Student: The target is the UPF0102 protein D0544_09950 from Pseudomonadota: MRWILKQKFNRGQLAENQALSFLQRQGLHLLTRNYAWRGGELDLVMETEGTIVFVEVRQRTSACYGTAQESLSSHKRQRLIQCAQHYLQTQQLCHKPCRFDVLAANGKPRSGQFDFDWIQNAITL

The starting minibinder is: DEMIYRILPRLQRRFDAISEGVADIYRASGGRPSPAEQREIDRYRAARDRVLALQAEALELLQ

In silico complex, binder last:
Amino acid sequence: MRWILKQKFNRGQLAENQALSFLQRQGLHLLTRNYAWRGGELDLVMETEGTIVFVEVRQRTSACYGTAQESLSSHKRQRLIQCAQHYLQTQQLCHKPCRFDVLAANGKPRSGQFDFDWIQNAITL
Amino acid sequence: DEMIYRILPRLQRRFDAISEGVADIYRASGGRPSPAEQREIDRYRAARDRVLALQAEALELLQ
């Protein structure tokens, strides 16, 4: 079997790893990663100053700033919200404020380094 | 090269294990790490930063 077809690590995973490091340098603390429930998935679940922050990490291409591509479908948004609610209930964190942020990763060609645009409260509840 | 492709999954497992360890210490502290717990978190983060640099360099070599 070709081991390349089984490769799990790629630029997307590197971007997520650097995103975690970036947010921790900003003072956020990691609670969990890749939390999944009923078709929703939370990339990063973090905490800062008593607030729970759900972060979606996206790789940004210059051609993808159109409104339709930047808008989440109502079904994806609903699944993300329901997944977050389940996380809060399971961890007994429903009493804490929470928000959804987007971290847009900008990578240069042939570079293993990403810059990030941090969009706080990018997904309204 | 083939050796780089064999190393990358091991680096990712190390990255994941360190990240989980940091999260575990933070959660066990109730969100308020003691000075000793914070020093342990800092050591883990430094080790993870080295893994992250190796991952970035490995991907640059494959491009």
């Amino acid at each position: 079997m070709r081991w390349i077809l089984k490769q799990k690590f790629n630029r997307g995973q590197l971007a997520e790893n650097q995103a975690l490091s970036f947010l921790q340098r900003q003072g956020l603390h990691l609670l969990t990663r890749n939390y999944a429930w009923r078709g929703g998935e939370l990339d990063l679940v973090m905490e800062t100053e008593g607030t729970i922050v759900f972060v979606e990490v996206r790789q940004r291409t210059s051609a993808c700033y159109g409104t339709a591509q930047e808008s989440l479908s109502s079904h994806k948004r609903q699944r993300l919200i329901q997944c977050a609610q389940h996380y809060l209930q399971t961890q007994q964190l429903c009493h804490k404020p929470c928000r959804f942020d987007v971290l847009a990763a900008n990578g240069k060609p042939r570079s293993g380094q990403f810059d990030f645009d941090w969009i706080q409260n990018a997904i309204t509840l | 090269d083939e050796m780089i492709y064999r190393i990358l999954p091991r680096l990712q497992r190390r990255f994941d294990a360190i990240s989980e360890g940091v999260a575990d210490i933070y959660r066990a502290s109730g969100g308020r790490p003691s000075p000793a717990e914070q020093r342990e978190i800092d050591r883990y983060r430094a080790a993870r930063d080295r893994v992250l640099a190796l991952q970035a360099e490995a991907l640059e070599l494959l491009q």

Tutor: All structures and outcomes here come from computation, with no experimental check.

Student: What does S19N+A56Y do? Binder S19 grazes target L20, L30 and R33, while A56 rests on target G112.

Tutor: It is predicted to weaken binding greatly, so the starting design remains the incumbent. No reliable pose emerges, leaving it unclear whether the polar amide or the bulky ring is responsible.

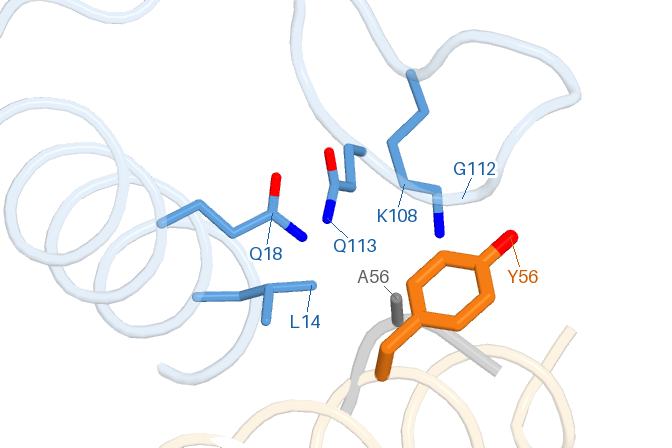
A56Y near target L14, Q18 and G112, with the old side chain gray, the new one orange and target residues blue. Here and below, any dashes link polar atoms that lie close in one sampled model; only those that persist from model to model count as bonds in the text.

Student: And Y5L+F15K? On the binder's first helix, Y5 meets target W3, and F15 lies against target N17 and L20.

Tutor: Predicted affinity is far lower, and the binder's placement is uncertain. Both aromatic rings are gone, and a charged lysine may be a poor partner for target L20.

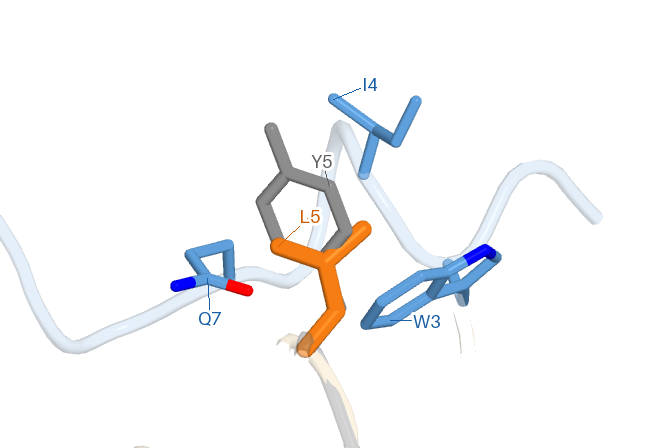
Y5L overlaid on the earlier pose, with target W3, I4 and Q7.

Student: How about E2Y+R45F? Binder E2 has no lasting contact, and R45, on the second helix, leans on target Q24.

Tutor: The calculation favors this candidate, which becomes the incumbent. Y2 stays off the target, while F45 touches target Q24 and R25. Replacing a positive charge near R25 with a flat ring plausibly helps, though the changes are not tested apart.

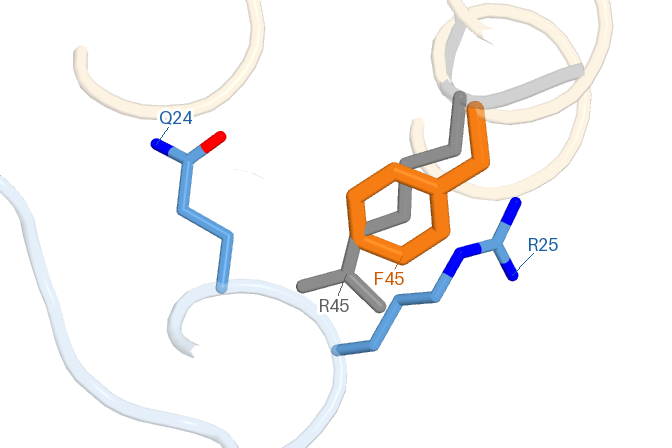
R45F beside target Q24 and R25, with the old binder overlaid on the new pose.

Student: What of L52F+L59R? Binder L52 sits against target N17 and Q18, and L59 nestles among target F9, N10, R11 and L14.

Tutor: The pair is predicted to destabilize the complex severely. There is no dependable pose to inspect, but phenylalanine may crowd its site, and arginine would bring like charge toward target R11.

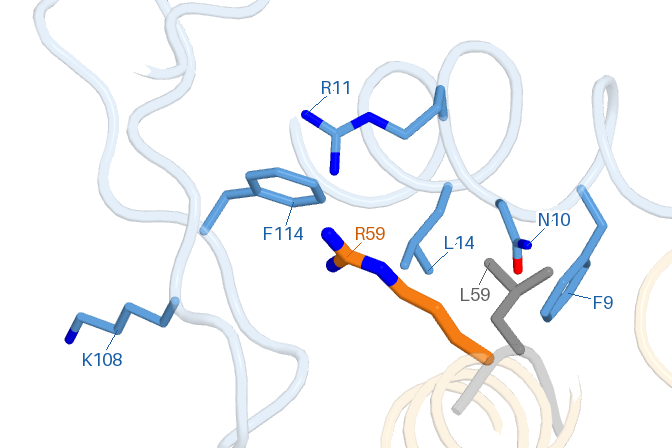
L59R among target F9, N10, R11 and L14.

Student: Suppose the changes are F15Y+L52I. Binder F15 touches target N17 and L20, and L52 touches target N17 and Q18.

Tutor: Despite the close resemblance, predicted affinity falls sharply. Y15 hydrogen-bonds to the backbone of target N17 but leaves L20, and I52 keeps only Q18. The new bond apparently cannot repay the lost packing.

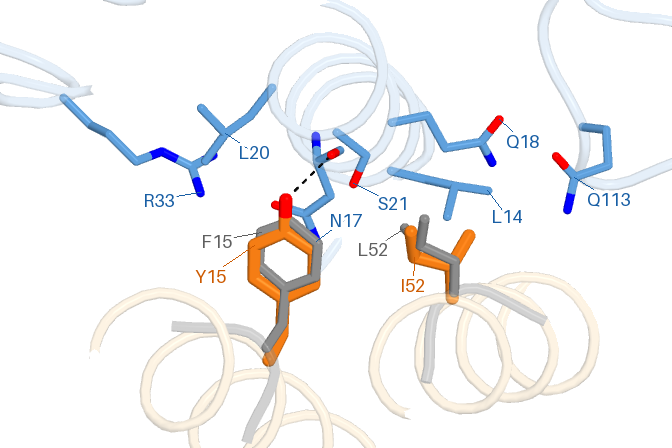
F15Y and L52I around target N17, Q18 and L20.

Student: Where does Y2H+Q55H land? Binder Y2 makes no steady contact, while Q55 touches target F9 and hydrogen-bonds to target N17.

Tutor: It is disfavored by the calculation. The binder shifts, H2 remains unengaged, and H55 meets target L14 instead of F9 and N17. A rigid ring probably cannot place a hydrogen bond where flexible glutamine does.

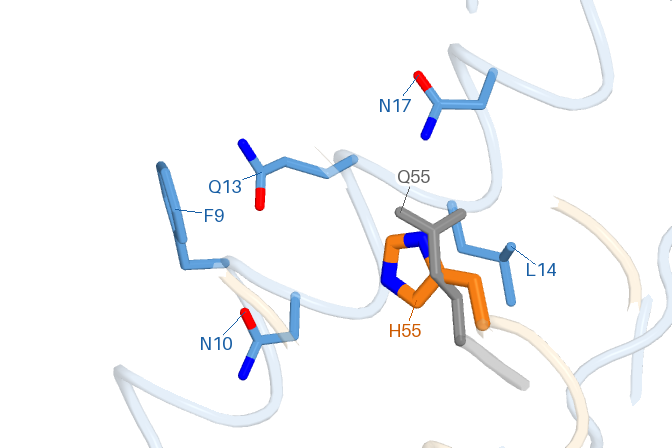
Q55H near target F9, L14 and N17.

Student: What happens with S19V+A56Y? In the incumbent, binder S19 skims target L20 and Q24, and A56 touches target G112.

Tutor: This is predicted to strengthen binding, and both changes carry forward. V19 packs against target L20 and R33, while Y56 spreads over target L14, P109 and G112. Both add nonpolar contact. Since A56Y also appeared with S19N, asparagine looks like the earlier problem, although the incumbent differed then.

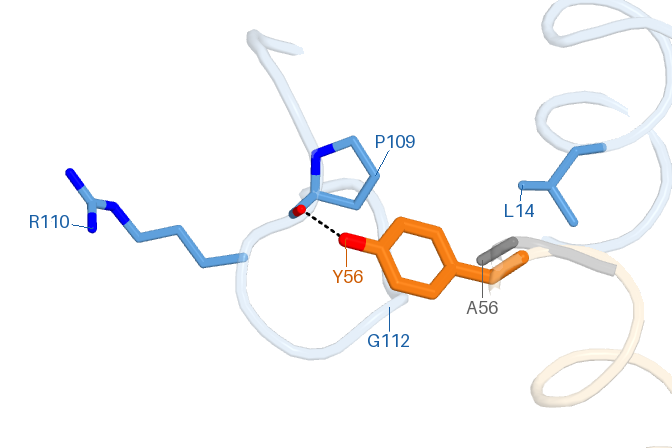
A56Y with target L14, P109, R110 and G112.

Student: And Q12H+Y26F? Binder Q12 touches target F9 and hydrogen-bonds to N17, while Y26 touches target H29 and hydrogen-bonds to E47.

Tutor: Predicted affinity is much lower. H12 and F26 still reach target F9 and H29, but both hydrogen bonds vanish. Phenylalanine has no hydroxyl to offer E47, and histidine may lack the reach for N17, so packing alone seems insufficient.

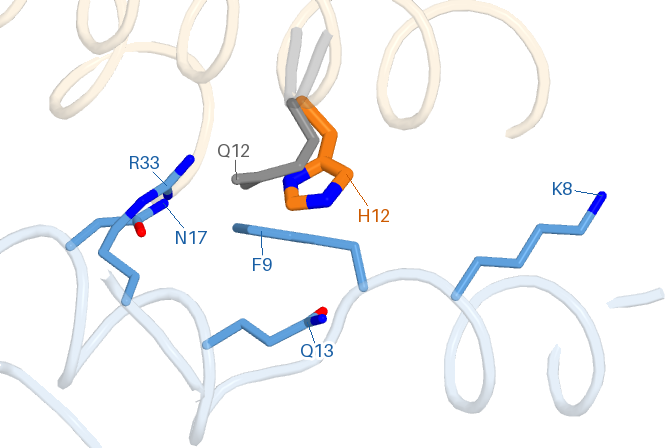
Q12H beside target F9, Q13 and N17.

Student: How does L8Y+L59K fare? Binder L8 contacts target Q7 and F9, and L59 contacts target F9, N10, R11 and L14.

Tutor: The calculation strongly disfavors it. Y8 gains a hydrogen bond to target Q13, but the pose moves, K59 loses target N10 and R11, and binder Q12 and Q55 leave F9. Lysine, like arginine, may be repelled by R11.

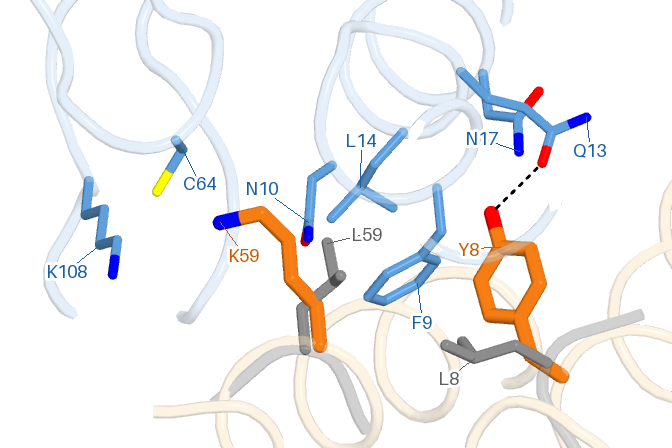
L8Y and L59K near target F9, N10, Q13 and L14.

Student: What about R48T+Y56T? Binder R48 hydrogen-bonds to target S21 and Q24, close to positive R25, and Y56 covers target L14, P109 and G112.

Tutor: Predicted affinity is essentially unchanged, and the incumbent stays. T48 only brushes target S21, and T56 keeps just G112. Relief of repulsion from R25, along with new contacts from binder V19 and V22 to target Q24, may offset the losses. Neither large side chain appears indispensable.

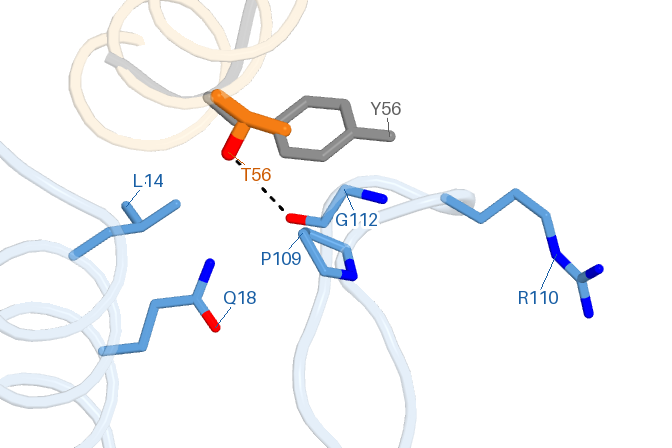
Y56T near target L14, P109 and G112.

Student: Consider F15L+Y26M. Binder F15 lies on target N17 and L20, and Y26 meets target H29 and bonds to E47.

Tutor: A large drop in affinity is predicted, with no trustworthy pose. Both replacements are hydrophobic, but leucine lacks the flat ring and methionine the hydroxyl. Either loss could matter.

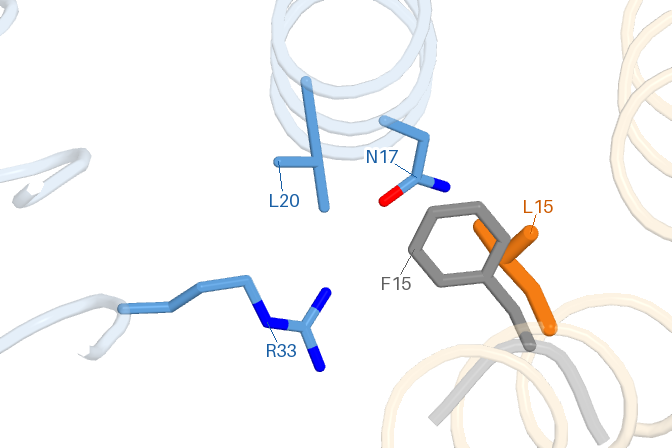
F15L with target N17, L20 and R33.

Student: And R10E+F15L? Binder R10 has no regular partner on the target, while F15 has target N17 and L20.

Tutor: This too is predicted to weaken binding drastically, and the pose is unresolved. F15L is common to both candidates, which casts suspicion on it, though the charge reversal could affect the binder's own helix.

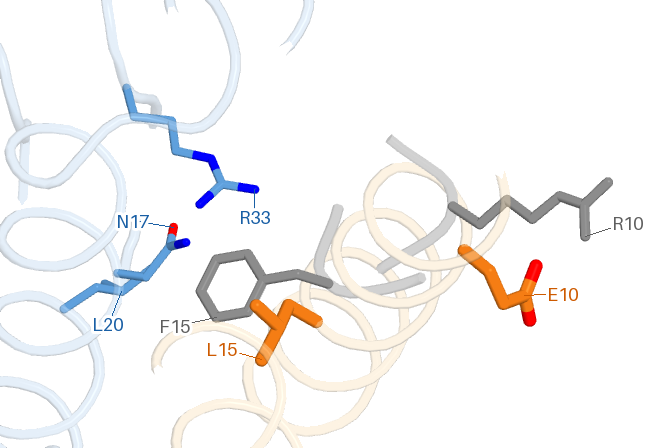
R10E+F15L, shown with target N17, L20 and R33.

Student: What comes of A23R+I41Q? Neither binder residue touches the target consistently in the incumbent.

Tutor: The pair is predicted to stabilize the complex, giving a new incumbent. R23 lies along target L30 and L31 and hydrogen-bonds to the L31 backbone. Binder Y26 also gains L31, although F15 loses target L20. Q41 makes no steady contact, so the likelier contributor is arginine, whose long chain can pack while its tip reaches the strand's backbone.

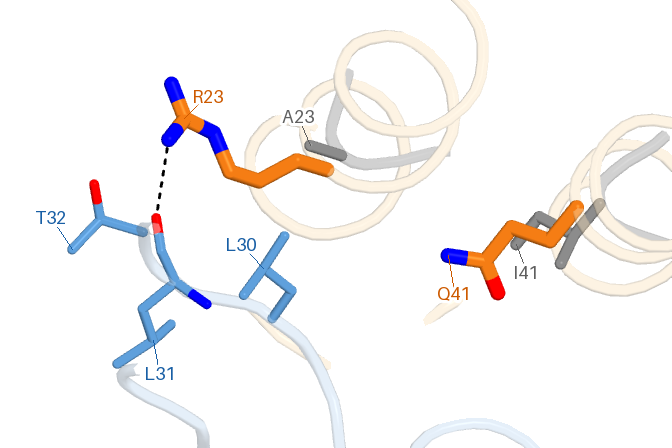
A23R and I41Q, with target L30, L31 and T32.

Student: How about L8V+Q63L? Binder L8 rests on target F9, and Q63, at the binder's tail, hardly reaches target R11.

Tutor: Predicted affinity is lower. L63 finds target R110 and S111, but V8 loses F9, as does binder Q12. Valine is probably too short, and the contact at the tail does not seem to compensate.

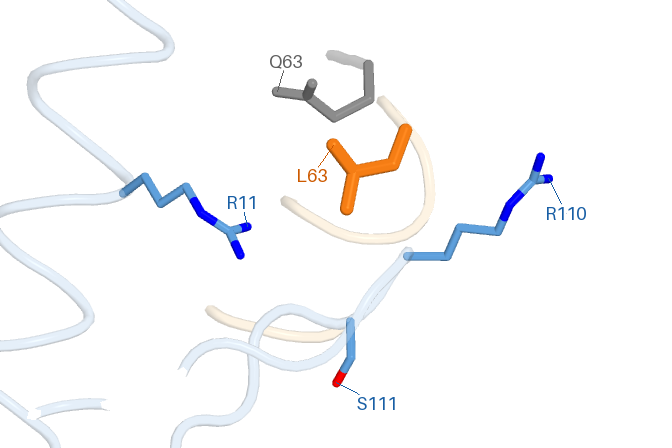
Q63L near target R11, R110 and S111.

Student: What does D16E+V19S do? Binder D16 forms a salt bridge with target R33, and V19 sits against target L20 and R33.

Tutor: It is heavily disfavored by the calculation. E16 keeps the charge yet loses the bridge, and S19 scarcely meets L20. Binder Y26 also loses its bond to target E47. The R33 site seems to need an acid of the right length beside a compact nonpolar group.

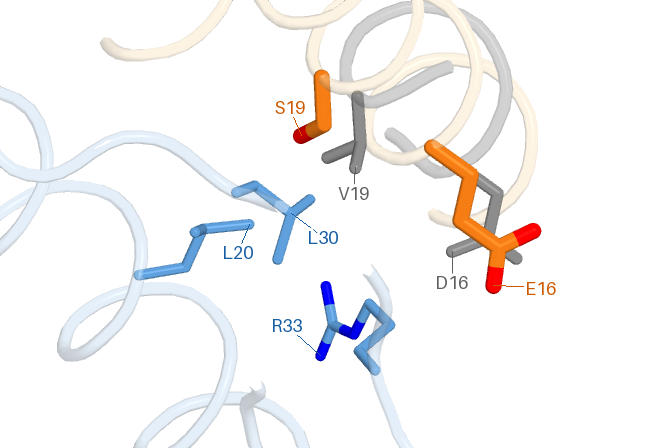
D16E and V19S with target L20, L30 and R33.

Student: And F45Q+E60P? Binder F45 touches target Q24, and E60 makes a salt bridge with target R11.

Tutor: The complex is predicted to be far less stable, and no convincing pose appears. Proline removes the charge and may disrupt the helix next to binder L59, though losing the F45 ring could also contribute.

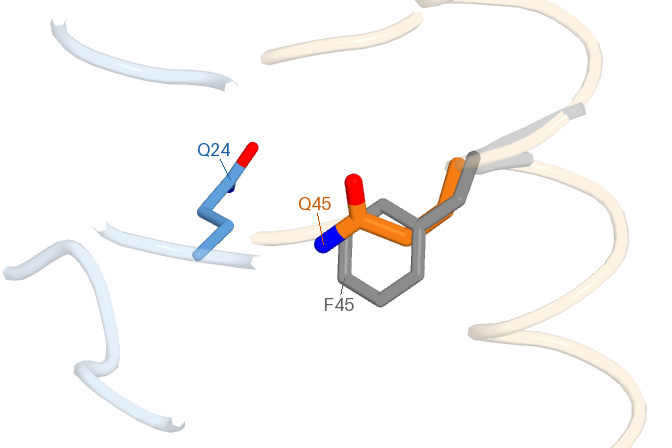
F45Q overlaid on the earlier pose, beside target Q24.

Student: What about Y26Q+L59H? Binder Y26 lies on target H29 and L31 and bonds to E47, while L59 meets target F9, N10, R11 and L14.

Tutor: Binding is predicted to weaken substantially. Q26 hydrogen-bonds to target H29 but gives up L31 and E47, and H59 loses the hydrophobic F9 and L14. Both polar replacements seem to sacrifice useful nonpolar contact.

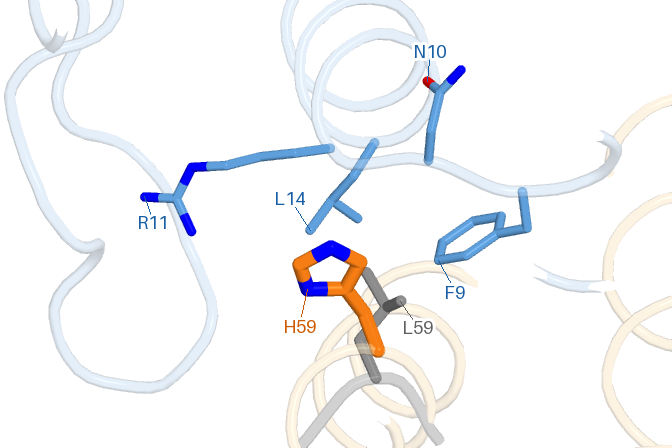
L59H among target F9, N10, R11 and L14.

Student: Which design is best overall?

Tutor: The incumbent carrying E2Y+S19V+A23R+I41Q+R45F+A56Y, which has a confidently modelled interface and far higher predicted affinity than the start. Its sequence is: DYMIYRILPRLQRRFDAIVEGVRDIYRASGGRPSPAEQREQDRYFAARDRVLALQYEALELLQ

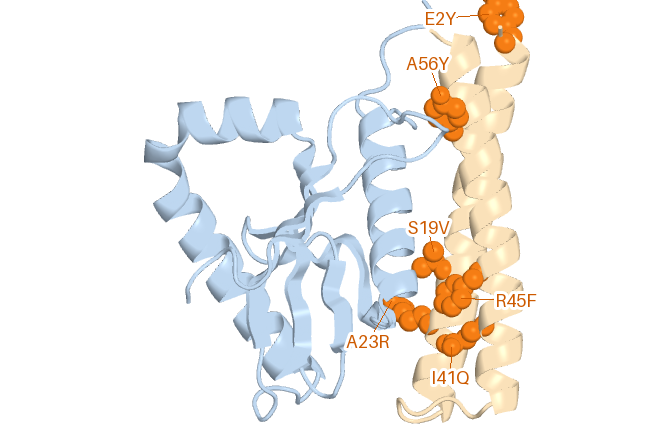
The final complex, with the target pale blue, the binder pale orange and side chains that differ from the start as orange spheres.

Student: So what does this target want from a binder?

Tutor: The predictions favor two helices combining close packing with well-placed polar groups, although paired changes leave each residue's share uncertain. Around target F9 and L14, they favor leucines at binder positions 8 and 59. Around target N17, they favor glutamines at 12 and 55 for hydrogen bonds, with F15 and L52 packing alongside.

Along the target's strands, the preferred set is binder D16 and V19 at target R33, a long R23 reaching the L31 backbone, and Y26 offering its hydroxyl to E47. On the second helix, binder F45 covers target Q24, while D49 and E60 pair with target R25 and R11. Positions 48 and 56 look more forgiving.

The calculations argue against positive or polar residues at 59, polar ones at 19, and proline at 60. Even close substitutes at 15, 16, 26 and 52 appear only in disfavored candidates, so exact shape and reach seem to matter as much as chemical class.